The starting design is an 86-residue minibinder modelled against a DUF1871 family protein from Bacteroides intestinalis. It lays its first and third helices against a mostly helical surface of the target. All structures and outcomes here are computed, so every statement about binding is a prediction from a modelled interface and not a measurement.

Target sequence: MNDVKKTFDTINKIVADWDPLGVGETIAEDEYAGYIPEIIQVMKNDQSLFEYLSQILANELGSGFDSTDMKHVEGLKSICDKIIRAYMEI

Starting design: MTLNEVFDQAAELIERYREENGLDDGIVPISDLPPDYLEEYNRLLDEVRRLAGGDPDRLERFVRAFAFITGIPLELRDGEIEVIAN

In silico complex, binder last:
């Protein structure tokens, strides 16, 4: 059980630090927590984290995602790499 | 109480239950919880409902996270949280 919560907390910290909605440190830890299990499941199922998060940005969070904007693409790619590396080191 | 604090307490509750009963990981049937554990589990689940603030999409996401953390499967059915019998 500790491993499950530890994995959750590790990834939630990365996503909260990223804070794509800009809600601030105090709120961010709760804001994105609901997405963490699916993020983990996407990685377990060898599915694209980049596609999942781009969909979340566009459809759920309302922040928008423009796949033709290289700043959006490289920024999302960077956070995906960080999450994946953290997950694999657990 | 924040959502993260709810999840911390839920994880600690179930970890304590598993340790006291010599259980490893896996699914915990809710019917196995002693009354005092069930009371705390339900209190934490009530906090999840309150934190969702009446938003059904937030509630679904929070319930999925709560079930993931505790190992007790749940589903959302017509706005009601139900235990999945497995």
């Amino acid at each position: 059980m500790n491993d499950v919560k530890k994995t959750f907390d590790t990834i939630n910290k990365i996503v909260a630090d990223w804070d794509p909605l800009g809600v601030g440190e105090t709120i961010a830890e709760d804001e994105y927590a609901g997405y963490i299990p699916e993020i983990i499941q996407v990685m377990k199922n060898d599915q694209s984290l980049f596609e999942y998060l781009s969909q979340i940005l566009a459809n759920e969070l309302g922040s928008g995602f423009d796949s033709t904007d290289m700043k959006h693409v490289e920024g999302l790619k960077s956070i995906c790499d960080k999450i994946i590396r953290a997950y694999m080191e657990i | 109480m924040t959502l993260n604090e709810v999840f911390d307490q839920a994880a600690e509750l179930i970890e304590r239950y598993r340790e006291e009963n010599g259980l490893d990981d896996g699914i915990v049937p809710i019917s196995d919880l002693p009354p005092d554990y069930l009371e705390e589990y339900n209190r934490l689940l009530d906090e999840v409902r309150r934190l969702a603030g009446g938003d059904p999409d937030r509630l679904e996401r929070f319930v999925r996270a709560f079930a993931f953390i505790t190992g007790i499967p749940l589903e959302l059915r017509d706005g009601e949280i139900e235990v999945i019998a497995n």

From the binder's helix 1, Leu3 and Asn4 meet target Asp30, Phe7 rests on target Phe8, and Ala11 touches target Lys5. Binder Asp8 forms a salt bridge with that lysine, while lying near the like-charged target Asp9.

From helix 3, Arg61 lies across target Gly34 and Tyr35 and pairs with target Glu60. Binder Ala65 touches target Pro37, Phe68 covers target Val4, Phe8, Pro37 and Ile40, and Ile69 meets target Lys5 and Phe8.

Each design alters the incumbent, the best design so far, and is compared with it. Changes carry forward only when a design becomes the incumbent.

## Design 1

Changing aspartate 8 to proline and alanine 11 to leucine, both in helix 1, is predicted to diminish binding sharply. Both original residues contact target Lys5, but the variant has no reliable pose from which to read contacts. Proline cannot form the salt bridge and tends to disrupt helices, a plausible cause, although leucine may contribute.

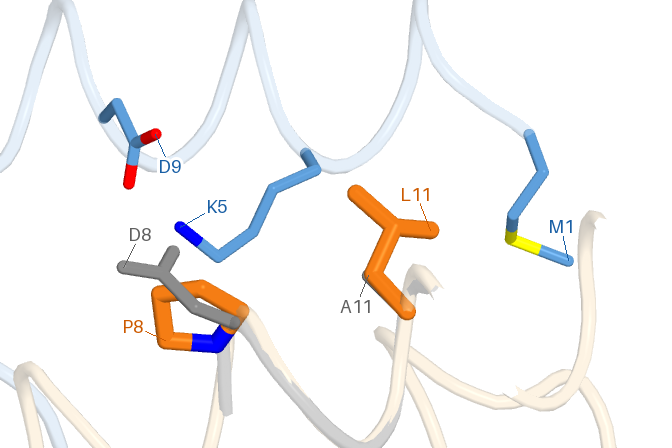
Aspartate 8 to proline and alanine 11 to leucine, overlaid on the earlier pose near target Met1, Lys5 and Asp9, with old side chains gray, new ones orange and target residues blue. Each close-up shows one of several predicted models, with close polar atoms joined by dashes; the description keeps to bonds found in a majority of the models.

## Design 2

With alanine 65 to isoleucine and threonine 70 to isoleucine in helix 3, predicted affinity falls. Ile65 touches target Phe8 and Ala33 instead of Pro37, while position 70 makes no consistent contact either way. The binder shifts, with helix 1 losing target Asp30 and gaining contacts to Asn2 and Lys5. Isoleucine's branch near the backbone may fit poorly at 65, but neither change is isolated.

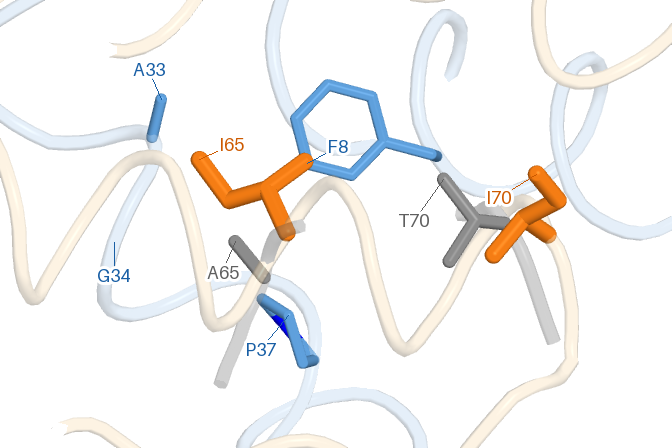
Alanine 65 to isoleucine and threonine 70 to isoleucine, with target Phe8, Ala33, Gly34 and Pro37.

## Design 3

The changes are phenylalanine 7 to leucine in helix 1 and tyrosine 41 to histidine in helix 2, and the modelled interface improves. Leu7 keeps the contact with target Phe8, and neither residue at 41 steadily touches the target. Binder Ala65 now reaches Phe8 too, while Arg61 loses its salt bridge to target Glu60. The smaller leucine may let the helices settle around Phe8, though the credit belongs to the pair. This design becomes the incumbent.

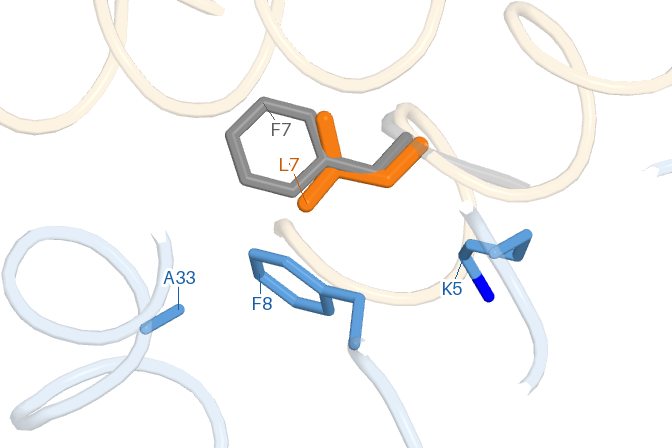
Phenylalanine 7 to leucine, with target Lys5, Phe8 and Ala33.

## Design 4

Predicted affinity falls with leucine 7 to aspartate in helix 1 and arginine 58 to histidine in helix 3. Asp7 leaves target Phe8 and only grazes Lys5. His58 keeps just a faint contact with target Glu31, where arginine made a salt bridge, and binder Asn4 loses its hydrogen bond to target Asp30. Either the missing nonpolar packing or the missing charge pair could account for the decline.

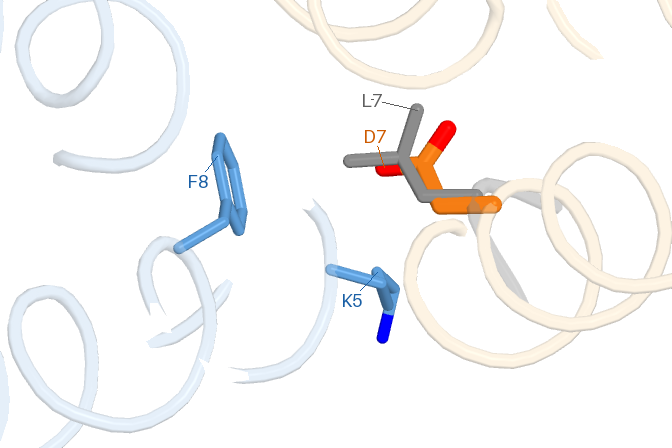
Leucine 7 to aspartate, with target Lys5 and Phe8.

## Design 5

On its own, alanine 65 to leucine in helix 3 is predicted to boost binding. Where alanine reached only target Phe8, leucine spans Phe8, Ala33 and Pro37, and binder Leu7 adds a contact with target Lys5. Filling this nonpolar patch apparently outweighs the loss of the backbone hydrogen bonds from binder Leu3 and Asn4 to target Asp30, and of binder Phe68's contact with Phe8. The new incumbent carries Leu7, His41 and Leu65.

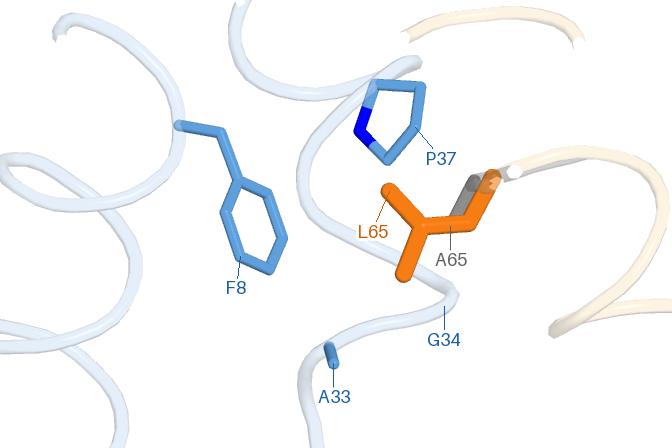
Alanine 65 to leucine, with target Phe8, Ala33, Gly34 and Pro37.

## Design 6

When aspartate 8 to leucine is combined with arginine 58 to histidine, the modelled interface deteriorates markedly. The salt bridges to target Lys5 and Glu31 both disappear, as Leu8 merely brushes the lysine and His58 has no lasting contact. Binder Glu15 also loses its hold on target Met1. Relieving the like-charge contact with target Asp9 seems poor compensation for these losses.

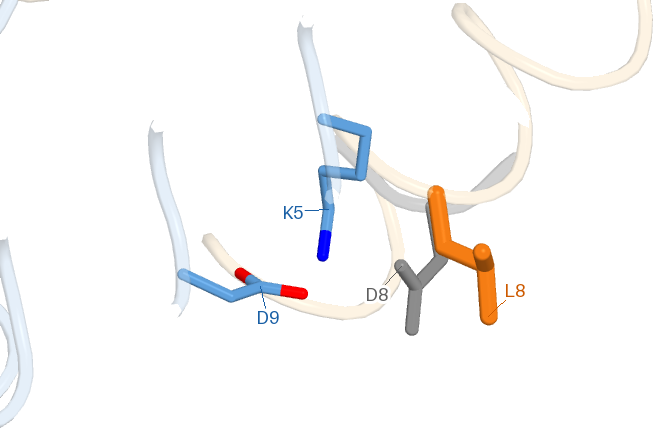
Aspartate 8 to leucine, with target Lys5 and Asp9.

## Design 7

Aspartate 8 to tryptophan in helix 1, together with phenylalanine 68 to tryptophan in helix 3, makes predicted affinity fall steeply. Trp8 leans on target Lys5 but cannot offer it an opposite charge. Trp68 retains target Val4, Pro37 and Ile40 and adds Phe8. The lost salt bridge or the added bulk could be responsible.

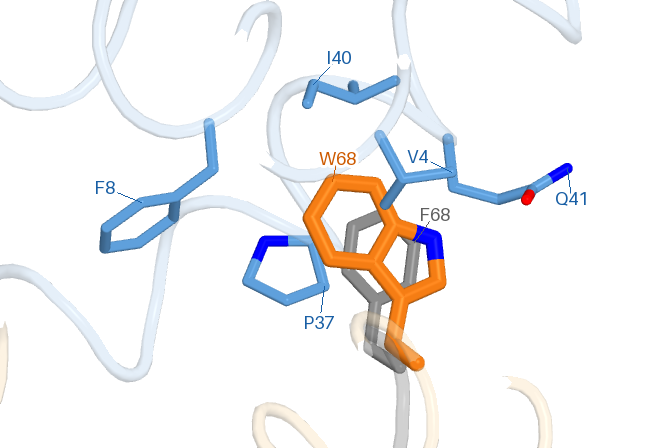
Phenylalanine 68 to tryptophan, with target Val4, Phe8, Pro37, Ile40 and Gln41.

## Design 8

Leucine 3 to valine, at the start of helix 1, is predicted to diminish binding. Valine still touches target Asp30 and even gains a backbone hydrogen bond to it, so the contacts do not explain the result. Its shorter reach or weaker preference for helices may matter.

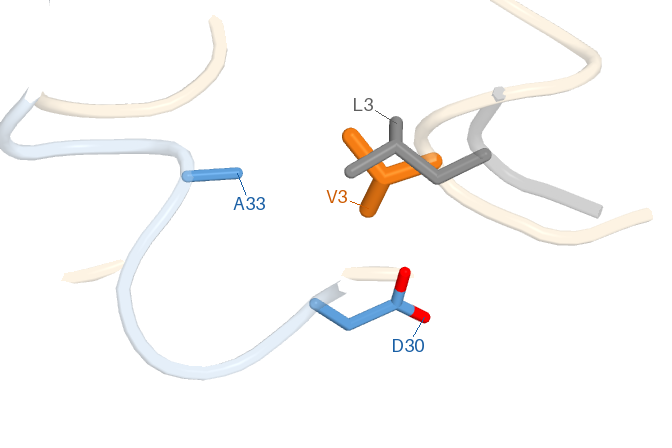
Leucine 3 to valine, with target Asp30 and Ala33.

## Design 9

Valine 63 to tyrosine and phenylalanine 68 to glutamate, both in helix 3, are predicted to diminish binding greatly. Position 63 has no regular target contact in either form. Glu68 keeps target Val4 and bridges to Lys44 but abandons Pro37 and Ile40. The pose moves, and binder Asn4 and Glu15 lose hydrogen bonds to target Lys5 and Met1. A carboxylate is probably a poor cover for this nonpolar surface, even with a charged partner nearby.

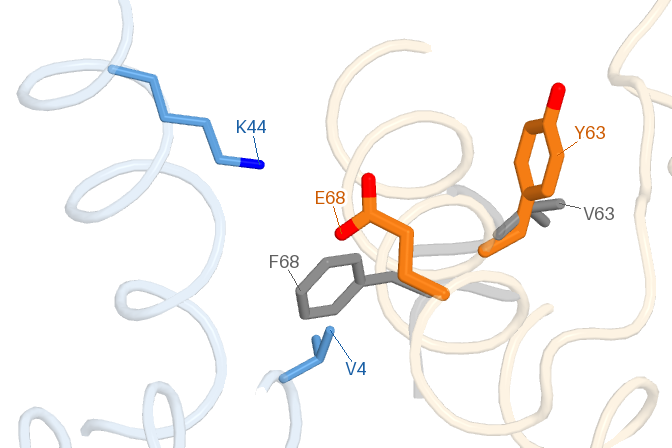
Phenylalanine 68 to glutamate and valine 63 to tyrosine, with the old binder overlaid on the new pose beside target Val4 and Lys44.

## Design 10

The modelled interface deteriorates substantially after glutamate 15 to lysine in helix 1 and leucine 65 to glutamine in helix 3. Lys15 touches target Asn2 in place of glutamate's packing and hydrogen bond with Met1. Gln65 keeps target Phe8 and Ala33 but loses Pro37. As the binder shifts, its Leu7 also leaves Phe8. Both the charge reversal and a polar amide on a nonpolar patch are plausible costs.

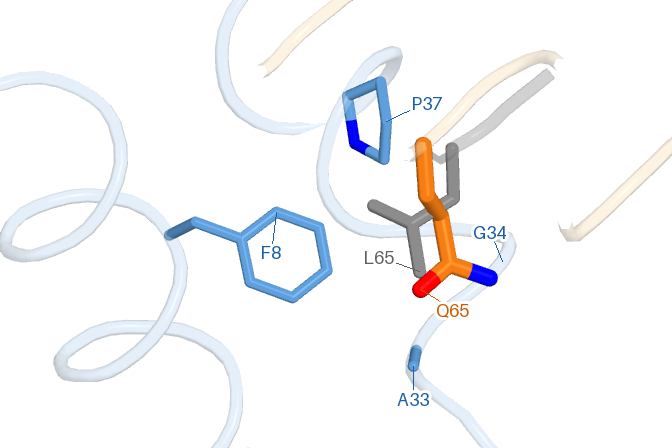
Leucine 65 to glutamine, with target Phe8, Ala33, Gly34 and Pro37.

## Design 11

For phenylalanine 62 to leucine and leucine 65 to phenylalanine in helix 3, predicted affinity falls a long way. No dependable pose emerges. In the incumbent, Phe62 scarcely reaches target Asp30, whereas Leu65 sits against target Phe8, Ala33 and Pro37. A rigid ring may crowd that site, although replacing Phe62 could also disturb the binder's own packing.

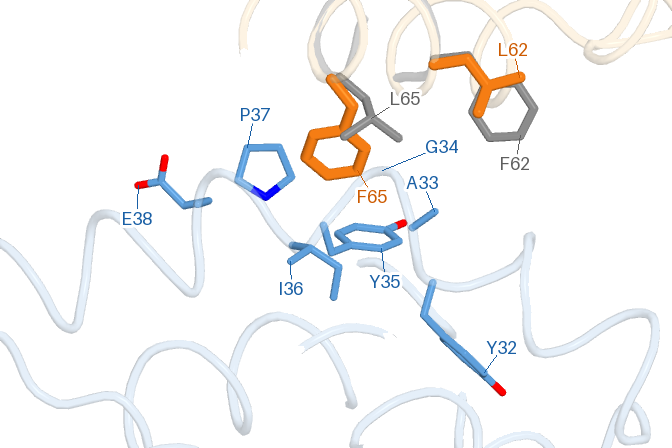
Leucine 65 to phenylalanine and phenylalanine 62 to leucine, overlaid on the earlier pose beside target Tyr32 through Glu38.

## Design 12

Leucine 65 to tyrosine alone is predicted to diminish binding severely. The model again cannot place the binder with confidence. This single change suggests that the space among target Phe8, Ala33 and Pro37 accommodates leucine but not a large aromatic ring.

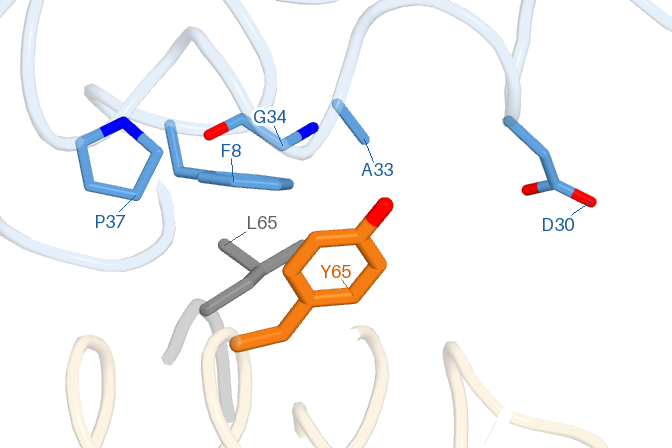
Leucine 65 to tyrosine, with target Phe8, Asp30, Ala33, Gly34 and Pro37.

## Design 13

With phenylalanine 68 to tryptophan as the only change, the modelled interface deteriorates. Tryptophan adds target Phe8 to the existing contacts with Val4, Pro37 and Ile40, so broader contact need not mean a better fit. The decline is smaller than in design 7, implying that replacing binder Asp8 carried an additional cost there.

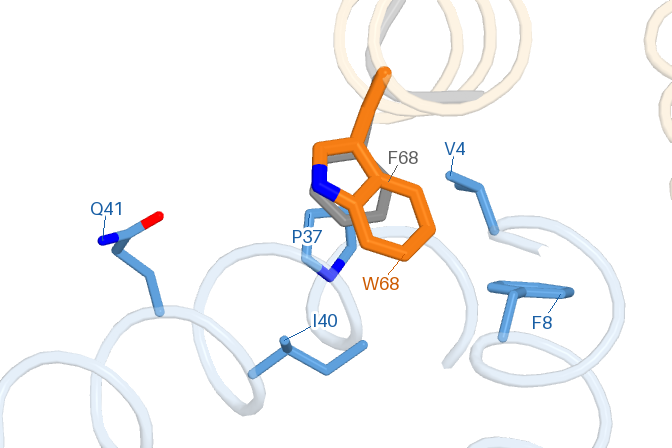
Phenylalanine 68 to tryptophan, with target Val4, Phe8, Pro37, Ile40 and Gln41.

## Design 14

Phenylalanine 68 to isoleucine brings a large fall in predicted affinity. Isoleucine holds target Pro37 but loses Val4 and Ile40, and a regained backbone hydrogen bond from binder Leu3 to target Asp30 does not compensate. Nonpolar character alone seems insufficient here without the reach of a phenyl ring.

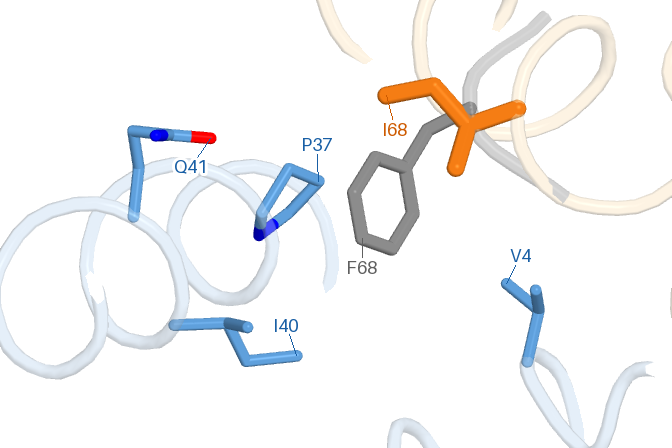
Phenylalanine 68 to isoleucine, with target Val4, Pro37, Ile40 and Gln41.

## Design 15

Arginine 61 to tryptophan, in helix 3, is predicted to diminish binding strongly. Both residues lie against target Gly34 and Tyr35, leaving the loss unexplained by contacts. Arginine's flexibility or positive charge may suit this acidic region of the target.

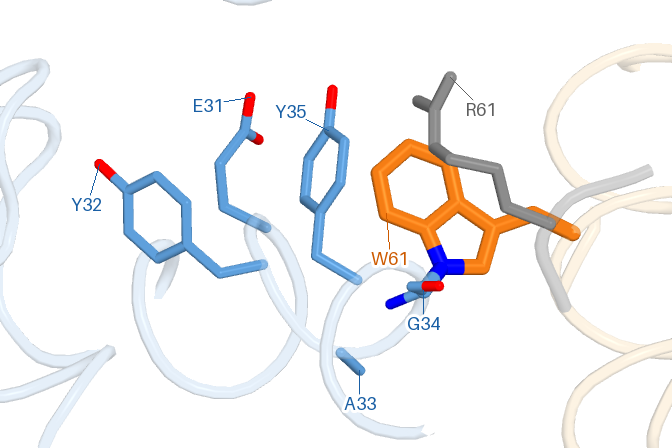
Arginine 61 to tryptophan, with target Glu31 through Tyr35.

## Design 16

Under arginine 61 to phenylalanine, the modelled interface deteriorates sharply. Contacts with target Gly34 and Tyr35 again persist and offer no explanation. Since the smaller ring also fares poorly, the cause is probably more than tryptophan's bulk.

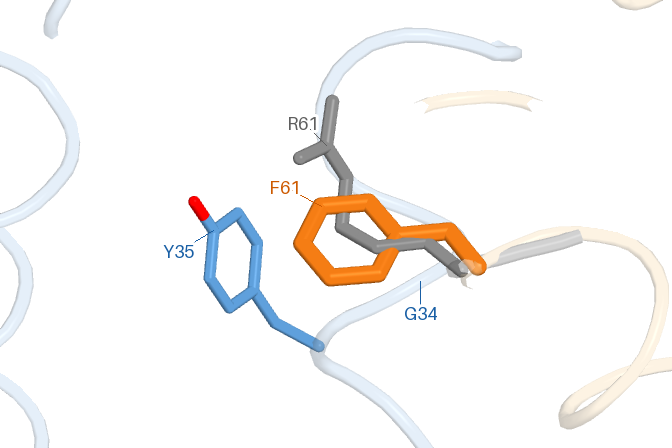
Arginine 61 to phenylalanine, with target Gly34 and Tyr35.

## The final design and the target's preferences

Design 5 is the best overall, carrying phenylalanine 7 to leucine, tyrosine 41 to histidine and alanine 65 to leucine. Its interface is modelled with confidence, and its predicted binding is far better than that of the start.

Final sequence: MTLNEVLDQAAELIERYREENGLDDGIVPISDLPPDYLEEHNRLLDEVRRLAGGDPDRLERFVRLFAFITGIPLELRDGEIEVIAN

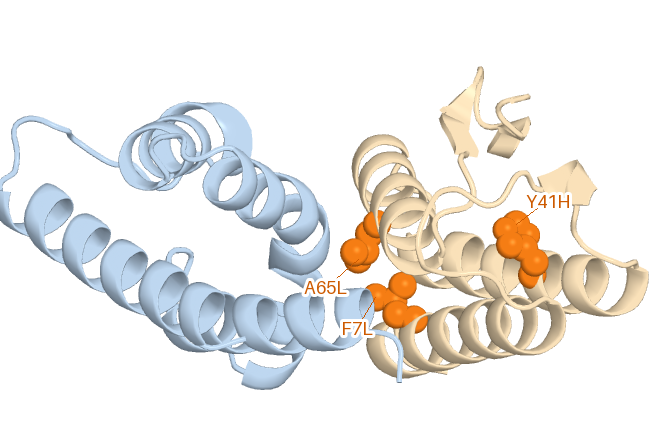
The final complex, with the target pale blue, the binder pale orange and side chains that differ from the start as orange spheres.

The predictions favor closely fitted nonpolar side chains over target Val4, Phe8, Ala33, Pro37 and Ile40. Binder position 65 does best with leucine and position 68 with phenylalanine, flanked by Leu7 and Ile69. Leucine is also preferred to valine at position 3.

Around this patch, the predictions favor keeping binder Arg61 over target Gly34 and Tyr35. They also support Asp8 opposite target Lys5, Arg58 opposite Glu31 and Glu15 beside Met1, although these binder residues were changed only alongside others.

The choices to avoid are aromatic rings at 61 and 65, a bulkier or shorter side chain at 68, and probably polar or charged groups at 7, 65 and 68. An extra contact or hydrogen bond does not by itself raise predicted affinity.